Researcher: The target is a glycosyltransferase family 2 protein from Clostridium: LYMEKLVSIAIVNWNGEKYLYKCIKSLLNQNYKNIEIIVIDNDSTDNSVKIIEENFLDSIKLFRNKNTGYAD

The starting nanobody is: QVQLQESGGGLVQAGGSLRLSCAASGRTDSISLVAWFRQTPGKEREFVAAILWRSGSPLYADSVKGRLTISRGNAKNTVSLQMNVLKPDDTAVYYCAALTFYGGRQDNYWGQGTQVTVSS

Predicted structure:
């Protein structure tokens, strides 16, 4: 009864390098902790994906338009 | 690992409708989200819509909002993309993709794609 429900937060990102770090950091710092954060990258050409890969990959799920795990 | 198979593509007149389906098999309990992307020749794949696997909550690109509906399909482990009021600009190969998360590891799996052609 005291188990918190999982809340899924999905963000579509397109060239959001100027604000993406602060947005994700804010979500990770909130008091409700049973969350998953999913970023869907819509073919960004800026540093958005690099920011996520370097700072948040262990904390969020990133869905890119590129095939990163080739049907391995 | 997860395998995905799209179906439902074809040729349709502008203003018409199609329903695409994506069937997932394999380790489907690891799926967090299923998405549709589309690609026209010479362009990168474009996000269309996604559905959170557990909740069924949908997410749409602005370009398709109001015309396309993503939902869990009637068959087990399927996702449906209802496409209404189709325009020639919707012509593309539509790919189903899954984001999986298991044991601290995330992976992307992609289907082979299904062609949608909208004629004027």
């Amino acid at each position: 009864l005291y188990m918190e429900k999982l809340v899924s937060i999905a963000i579509v990102n397109w060239n959001g390098e100027k604000y993406l770090y602060k947005c994700i950091k804010s979500l990770l710092n909130q008091n409700y902790k049973n969350i998953e954060i999913i970023v869907i990258d819509n073919d960004s050409t800026d540093n958005s994906v690099k920011i996520i890969e370097e700072n948040f990959l262990d904390s969020i799920k990133l869905f890119r338009n590129k095939n990163t795990g080739y049907a391995d | 690992q997860v395998q995905l198979q799209e179906s439902g593509g074809g040729l349709v007149q502008a203003g018409g409708s199609l329903r695409l389906s994506c069937a997932a098999s394999g380790r489907t309990d690891s799926i967090s989200l299923v998405a549709w992307f589309r690609q026209t020749p010479g362009k990168e794949r474009e996000f269309v819509a996604a559905i959170l696997w557990r909740s069924g909550s949908p997410l749409y690109a602005d370009s398709v909002k109001g015309r396309l509906t993503i939902s869990r399909g009637n068959a087990k482990n399927t996702v449906s993309l209802q496409m209404n009021v189709l325009k020639p600009d919707d012509t593309a190969v539509y790919y189903c993709a899954a984001l999986t998360f298991y044991g601290g590891r995330q992976d992307n799996y992609w289907g082979q794609g299904t062609q949608v052609t909208v004629s004027s």

Modeller: All structures and outcomes here are computed predictions, not experimental measurements.

Researcher: The first candidate is F101Y in the binder's CDR3, numbering each chain sequentially. The starting design has no reliable pose, so F101 has no assigned contacts. Does this weaken or strengthen the predicted grip?

Modeller: Neither, it is essentially unchanged. With the added hydroxyl, the binder's placement is still uncertain. The starting design remains the template, the best design so far, on which substitutions are made.

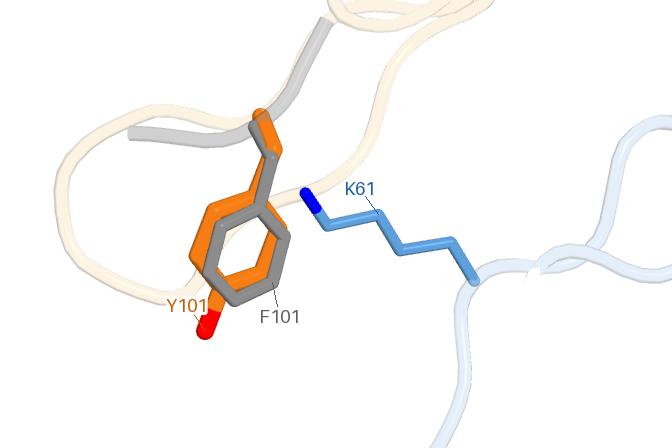
F101Y with target K61, showing the old side chain in gray, the new one in orange and the target in blue. The close-ups each come from a single predicted structure, whose polar contacts are dashed; the description keeps to bonds found in a majority of the models.

Researcher: L99, also in CDR3, has no assigned partners either. Predicted gain, loss or no change from L99D?

Modeller: Loss, so the template stays. Neither version docks convincingly, leaving no contacts to explain why a charged aspartate fares worse than leucine.

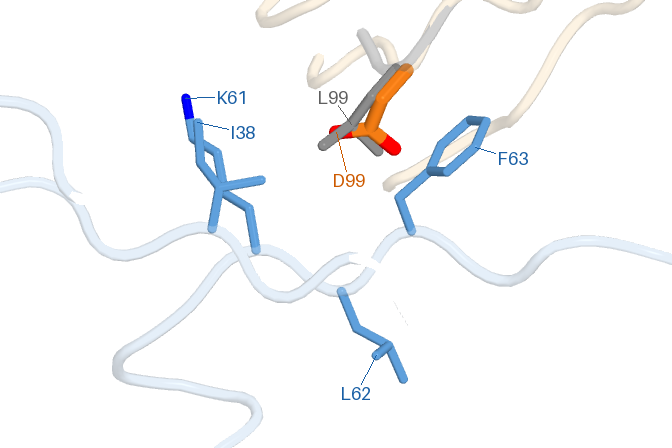
L99D with target I38, K61, L62 and F63.

Researcher: A35L/P58I changes CDR1 and CDR2, again without established contacts. Does it retain, exceed or fall short of the template's predicted binding?

Modeller: It exceeds it and becomes the template. A defined pose emerges, with binder L35 against target I40 and F63, while binder I58 makes no consistent contact. Leucine may reach a hydrophobic patch that alanine cannot, but the substitutions come together, so neither earns sole credit.

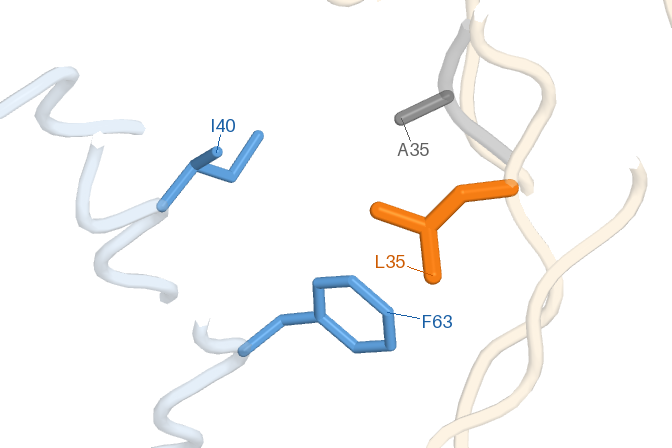
A35L with target I40 and F63.

Researcher: Binder L52 in CDR2 rests against target E36 and I38. Is predicted binding preserved, improved or reduced following L52F?

Modeller: Preserved, and the template keeps leucine. The ring holds the same partners and reaches target S8, while binder L99 picks up target L62. These extra contacts bring no clear benefit here.

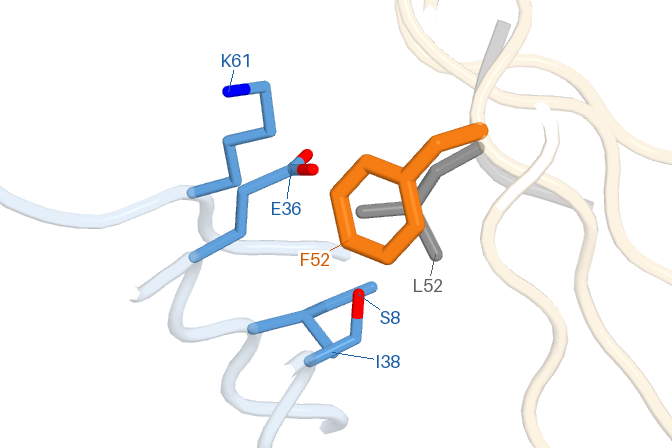
L52F with target S8, E36, I38 and K61.

Researcher: L35E/L52N replaces the leucine on target I40 and F63 and the one on target E36 and I38. Is the modelled grip weaker or stronger?

Modeller: Much weaker, and the pose becomes uncertain. A carboxylate and a polar amide probably make poor covers for hydrophobic strand residues, since burying them costs favorable interactions with water. Their individual effects cannot be separated.

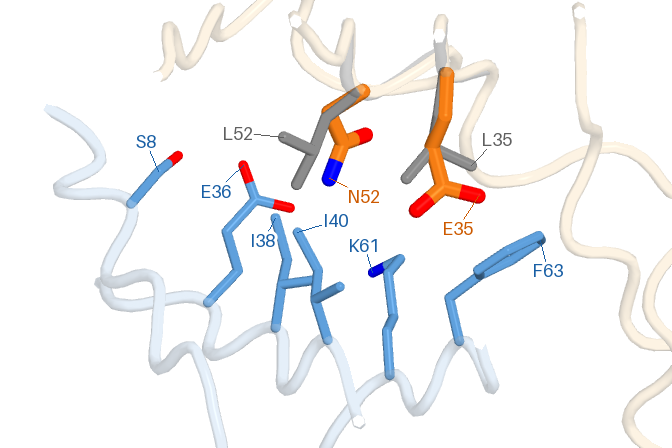
L35E/L52N laid onto the earlier pose, with target E36, I38, I40 and F63.

Researcher: Binder L33 in CDR1 touches target I38. In CDR2, L52 touches target E36 and I38, and L59 touches target A10. Predicted gain, loss or no change from L33V/L52F/L59P?

Modeller: Gain, and all three enter the template. Each position keeps its partners, and F52 adds target S8. Elsewhere, binder R54 meets target L6, and binder L99 meets target I38 and L62. Since L52F alone is neutral, the smaller valine and more rigid proline may help the ring and nearby loops settle against the strands.

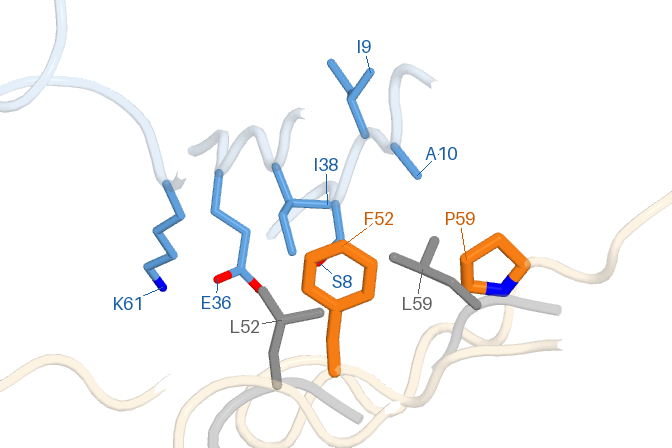
L52F and L59P with target S8, A10, E36 and I38.

Researcher: Binder A97 in CDR3 sits against target F63. Does A97L retain, exceed or fall short of the template's computed binding?

Modeller: It falls far short. L97 still touches target F63, and binder F47 gains target V12. However, binder L35 loses target F63, binder L99 loses target I38, and binder S32 loses its hydrogen bond to target K61. The extra bulk probably crowds a spot that alanine already fills, displacing its neighbors.

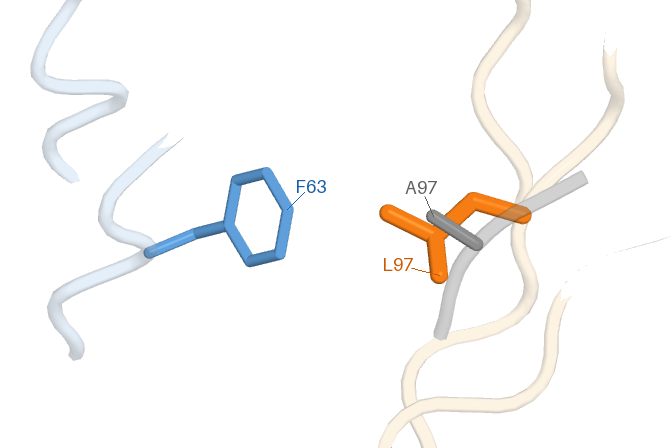
A97L with target F63.

Researcher: Binder L99 now lies against target I38, K61, L62 and F63. Is predicted binding preserved, improved or reduced following L99W?

Modeller: Improved, making this the template. W99 covers target I38, K61 and F63 and hydrogen bonds to the target's L62 backbone. Binder V33 gains target K61, binder F47 gains target V12, and binder Q106 bonds to the target's L57 backbone. Target K61 gives up its hydrogen bond with binder S32 and its packing with binder F101 and Q106. Tryptophan plausibly suits this strand by combining a broad nonpolar face with a hydrogen bond donor, both missing from aspartate's side chain.

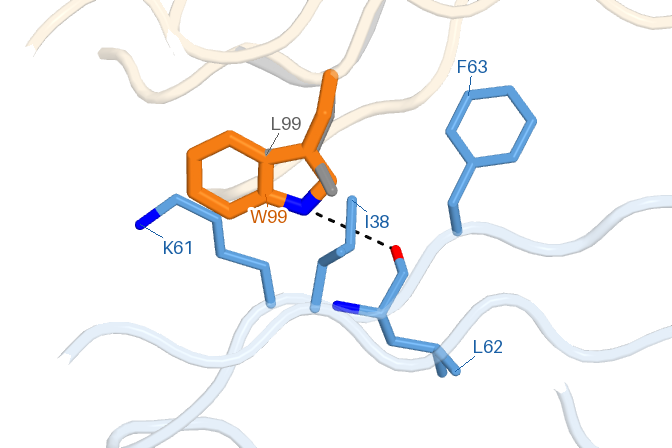
L99W with target I38, K61, L62 and F63.

Researcher: Binder P59 touches target A10. N108 in CDR3 contacts target F63 and hydrogen bonds to the target backbone at L62 and R64. Does P59D/N108T weaken or strengthen the predicted grip?

Modeller: It weakens it greatly. D59 keeps target A10 and bonds to its backbone, and binder S57 gains target S8. T108 keeps target F63 but loses the backbone bonds, and binder Q106 loses its bonds to target L57 and I60. The likely cost is this disrupted CDR3 network, as threonine lacks asparagine's amide, though the pair does not isolate it.

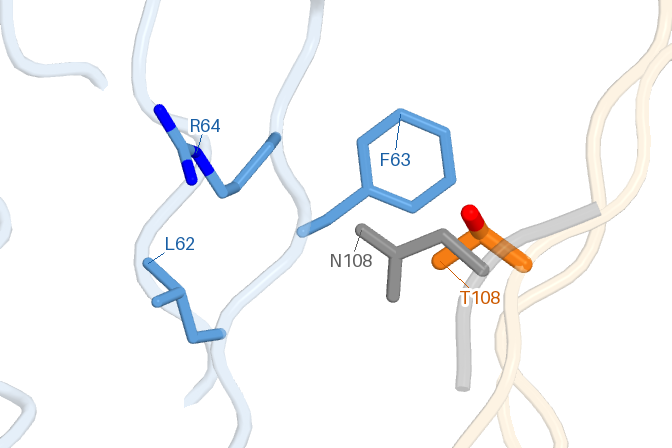
N108T with target L62, F63 and R64.

Researcher: In CDR2, R54 touches target L6, and P59 touches target A10. Predicted gain, loss or no change from R54Y/P59D?

Modeller: No change, so the template stands. Y54 has no lasting contact, while D59 stays on target A10. Both positions seem tolerant, which points further toward N108T as the trouble in the previous candidate.

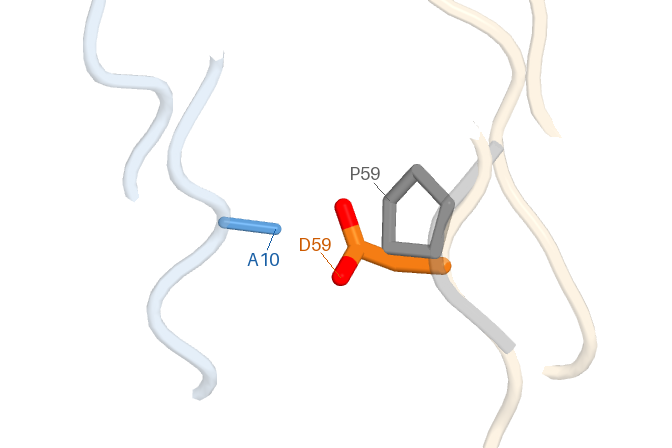
P59D with target A10.

Researcher: S55 in CDR2 touches target L6 and hydrogen bonds to target S8, while binder N108 holds target L62 through R64. Does S55N/N108H retain, exceed or fall short of the template's predicted binding?

Modeller: It falls far short, with no dependable pose. Both replacements can form hydrogen bonds, but both are larger, so the geometry at one or both sites may matter more than polarity alone.

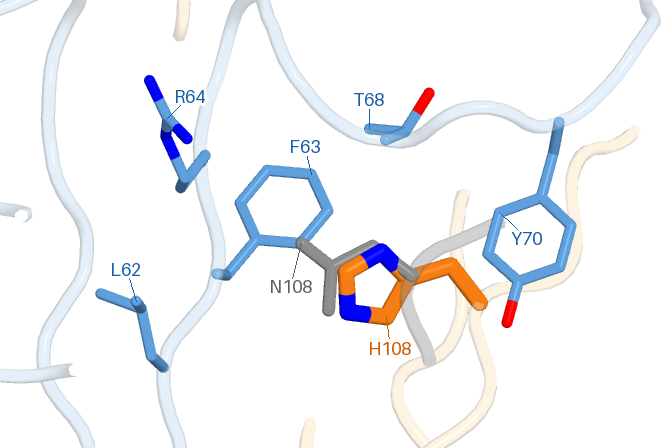
N108H with target L62, F63, R64, T68 and Y70.

Researcher: S55Q/P59V/N108Y alters those same residues, plus the proline on target A10. Is modelled binding preserved, improved or reduced?

Modeller: Sharply reduced, and the binder sits differently. Q55 hydrogen bonds to target N65 and the K66 backbone, V59 meets target I38 and F63, and Y108 lies against target V12 and bonds to its backbone. These contacts belong to another arrangement, suggesting that the original cannot accommodate the combined changes.

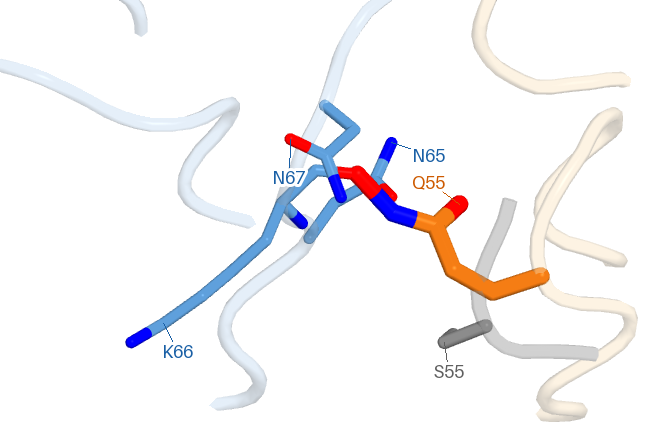
S55Q with target N65, K66 and N67, the old binder laid onto the new pose.

Researcher: Binder L35 covers target I40 and F63, binder F52 covers target S8, E36 and I38, and binder N108 bonds to the target backbone. Does L35V/F52Y/N108V loosen or tighten the predicted grip?

Modeller: It loosens it greatly, again in a different pose. V35 only grazes target V12, and V108 has no stable partner. Y52 moves to target I40, R64 and N65, bonding to the target backbone at D41 and F63. A shorter reach at 35, an added hydroxyl at 52 and a missing amide at 108 could each contribute.

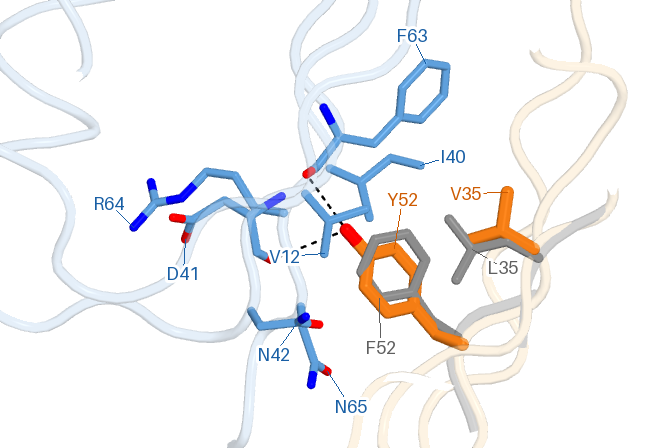
L35V and F52Y with target V12, I40, D41, F63, R64 and N65, the old binder laid onto the new pose.

Researcher: Binder V33 touches target I38 and K61, sharing I38 with binder F52. Predicted gain, loss or no change from V33R/F52R?

Modeller: A large loss. R33 keeps those partners and forms a salt bridge with target E36, but lies near the positive charge of target K61. R52 shifts to target L6, which binder R54 and S55 lose, and the bond from S55 to target S8 disappears. Repulsion and lost packing probably outweigh the salt bridge.

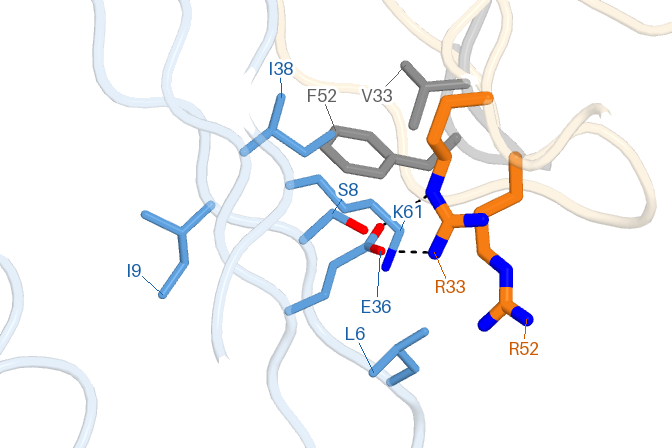
V33R/F52R with target L6, S8, E36, I38 and K61.

Researcher: F52W/S55D/W99V changes the ring on target S8, E36 and I38, the serine on target L6 and S8, and the tryptophan on target I38 and K61 through F63. Does it retain, exceed or fall short of the template's expected binding?

Modeller: It falls far short and cannot be placed reliably. Crowding at 52, a negative charge at 55 and lost surface at 99 are all possible causes.

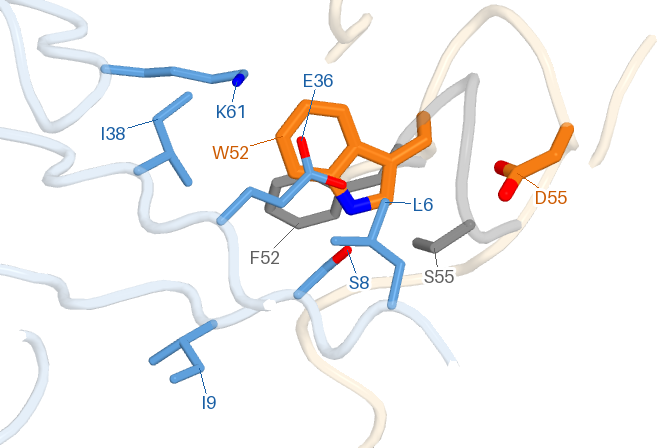
F52W and S55D laid onto the earlier pose, with target L6, S8, E36 and I38.

Researcher: F52Q changes only the ring on target S8, E36 and I38. Is predicted binding preserved, improved or reduced?

Modeller: Greatly reduced, with no settled pose. This isolates binder position 52, where a flexible polar amide apparently cannot replace a flat hydrophobic face.

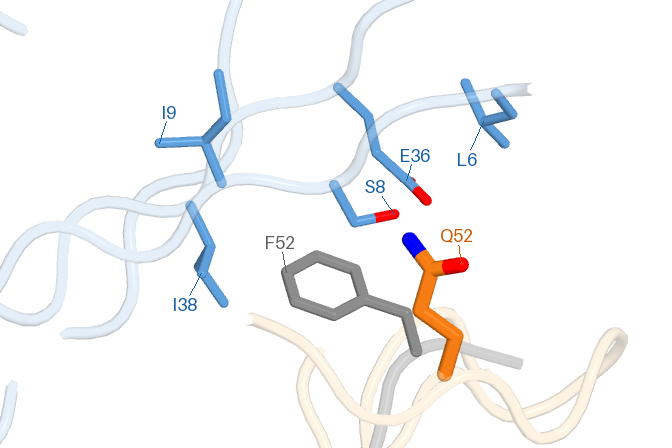
F52Q laid onto the earlier pose, with target S8, E36 and I38.

Researcher: S55K replaces just the serine that touches target L6 and bonds to target S8. Does it weaken or strengthen the computed grip?

Modeller: It weakens it severely, leaving the placement uncertain. Lysine is probably too long to reproduce serine's close hydrogen bond. A need for small size also fits the asparagine, glutamine and aspartate candidates, although those carry other substitutions.

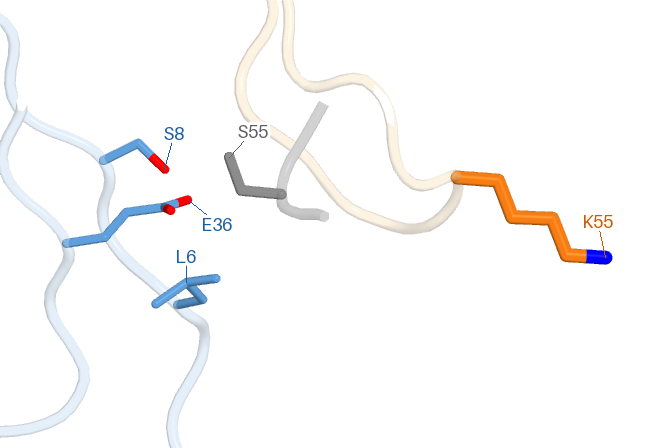
S55K laid onto the earlier pose, with target L6, S8 and E36.

Researcher: F52L restores the original leucine where the ring meets target S8, E36 and I38. Predicted gain, loss or no change?

Modeller: A large loss, with no trustworthy pose. Leucine and phenylalanine are about equal in the earlier template, so the ring seems to become important once binder V33, P59 and W99 are present. The contacts do not show why.

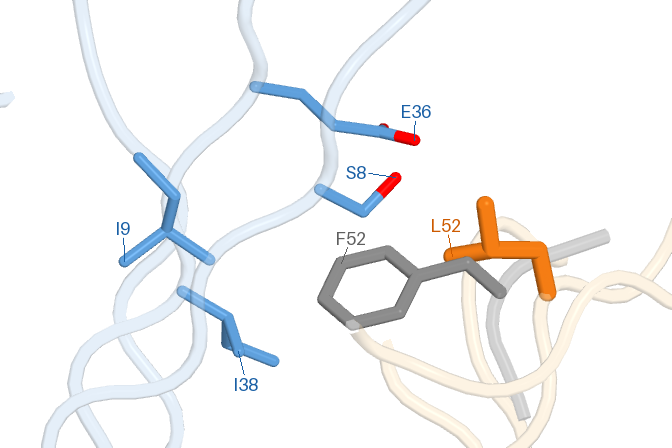
F52L laid onto the earlier pose, with target S8, I9, E36 and I38.

Researcher: Which design is best overall?

Modeller: The template carrying L33V/A35L/L52F/P58I/L59P/L99W, predicted to bind far better than the start and with a confidently modelled interface: QVQLQESGGGLVQAGGSLRLSCAASGRTDSISVVLWFRQTPGKEREFVAAIFWRSGSIPYADSVKGRLTISRGNAKNTVSLQMNVLKPDDTAVYYCAAWTFYGGRQDNYWGQGTQVTVSS

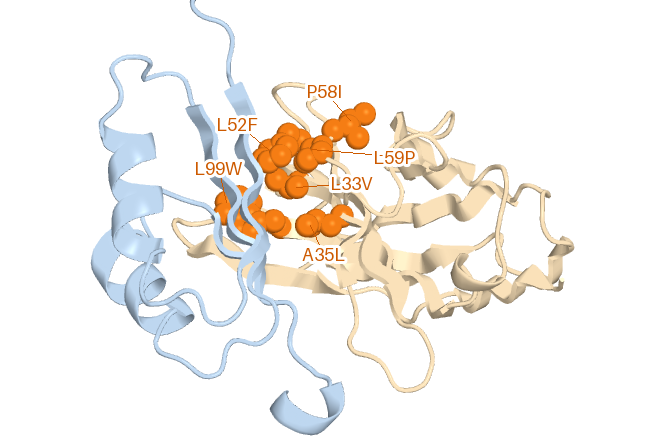
The final complex, with the target pale blue, the binder pale orange and side chains that differ from the start as orange spheres.

Researcher: What does this target want from a binder?

Modeller: The predictions favor hydrophobic cover over target I38, I40 and F63. On the binder, that means phenylalanine at 52, tryptophan at 99 and a small alanine at 97, each supported by a single substitution. Binder V33 and L35 fit too, though their support comes from combinations. Framework F37, F47 and W110 extend the cover, and framework R45 hydrogen bonds to target N65 and K66, but no candidate varies them.

Around that core, the predictions favor closely fitted polar groups: binder S55 for target S8, and binder Q106 and N108 for the target backbone around L62. Binder positions 54 and 59 appear more forgiving. Avoid bulk at 97, charged or polar replacements over the hydrophobic patch, leucine at 52 in the final setting, larger residues at 55 and, probably, anything that removes the asparagine at 108.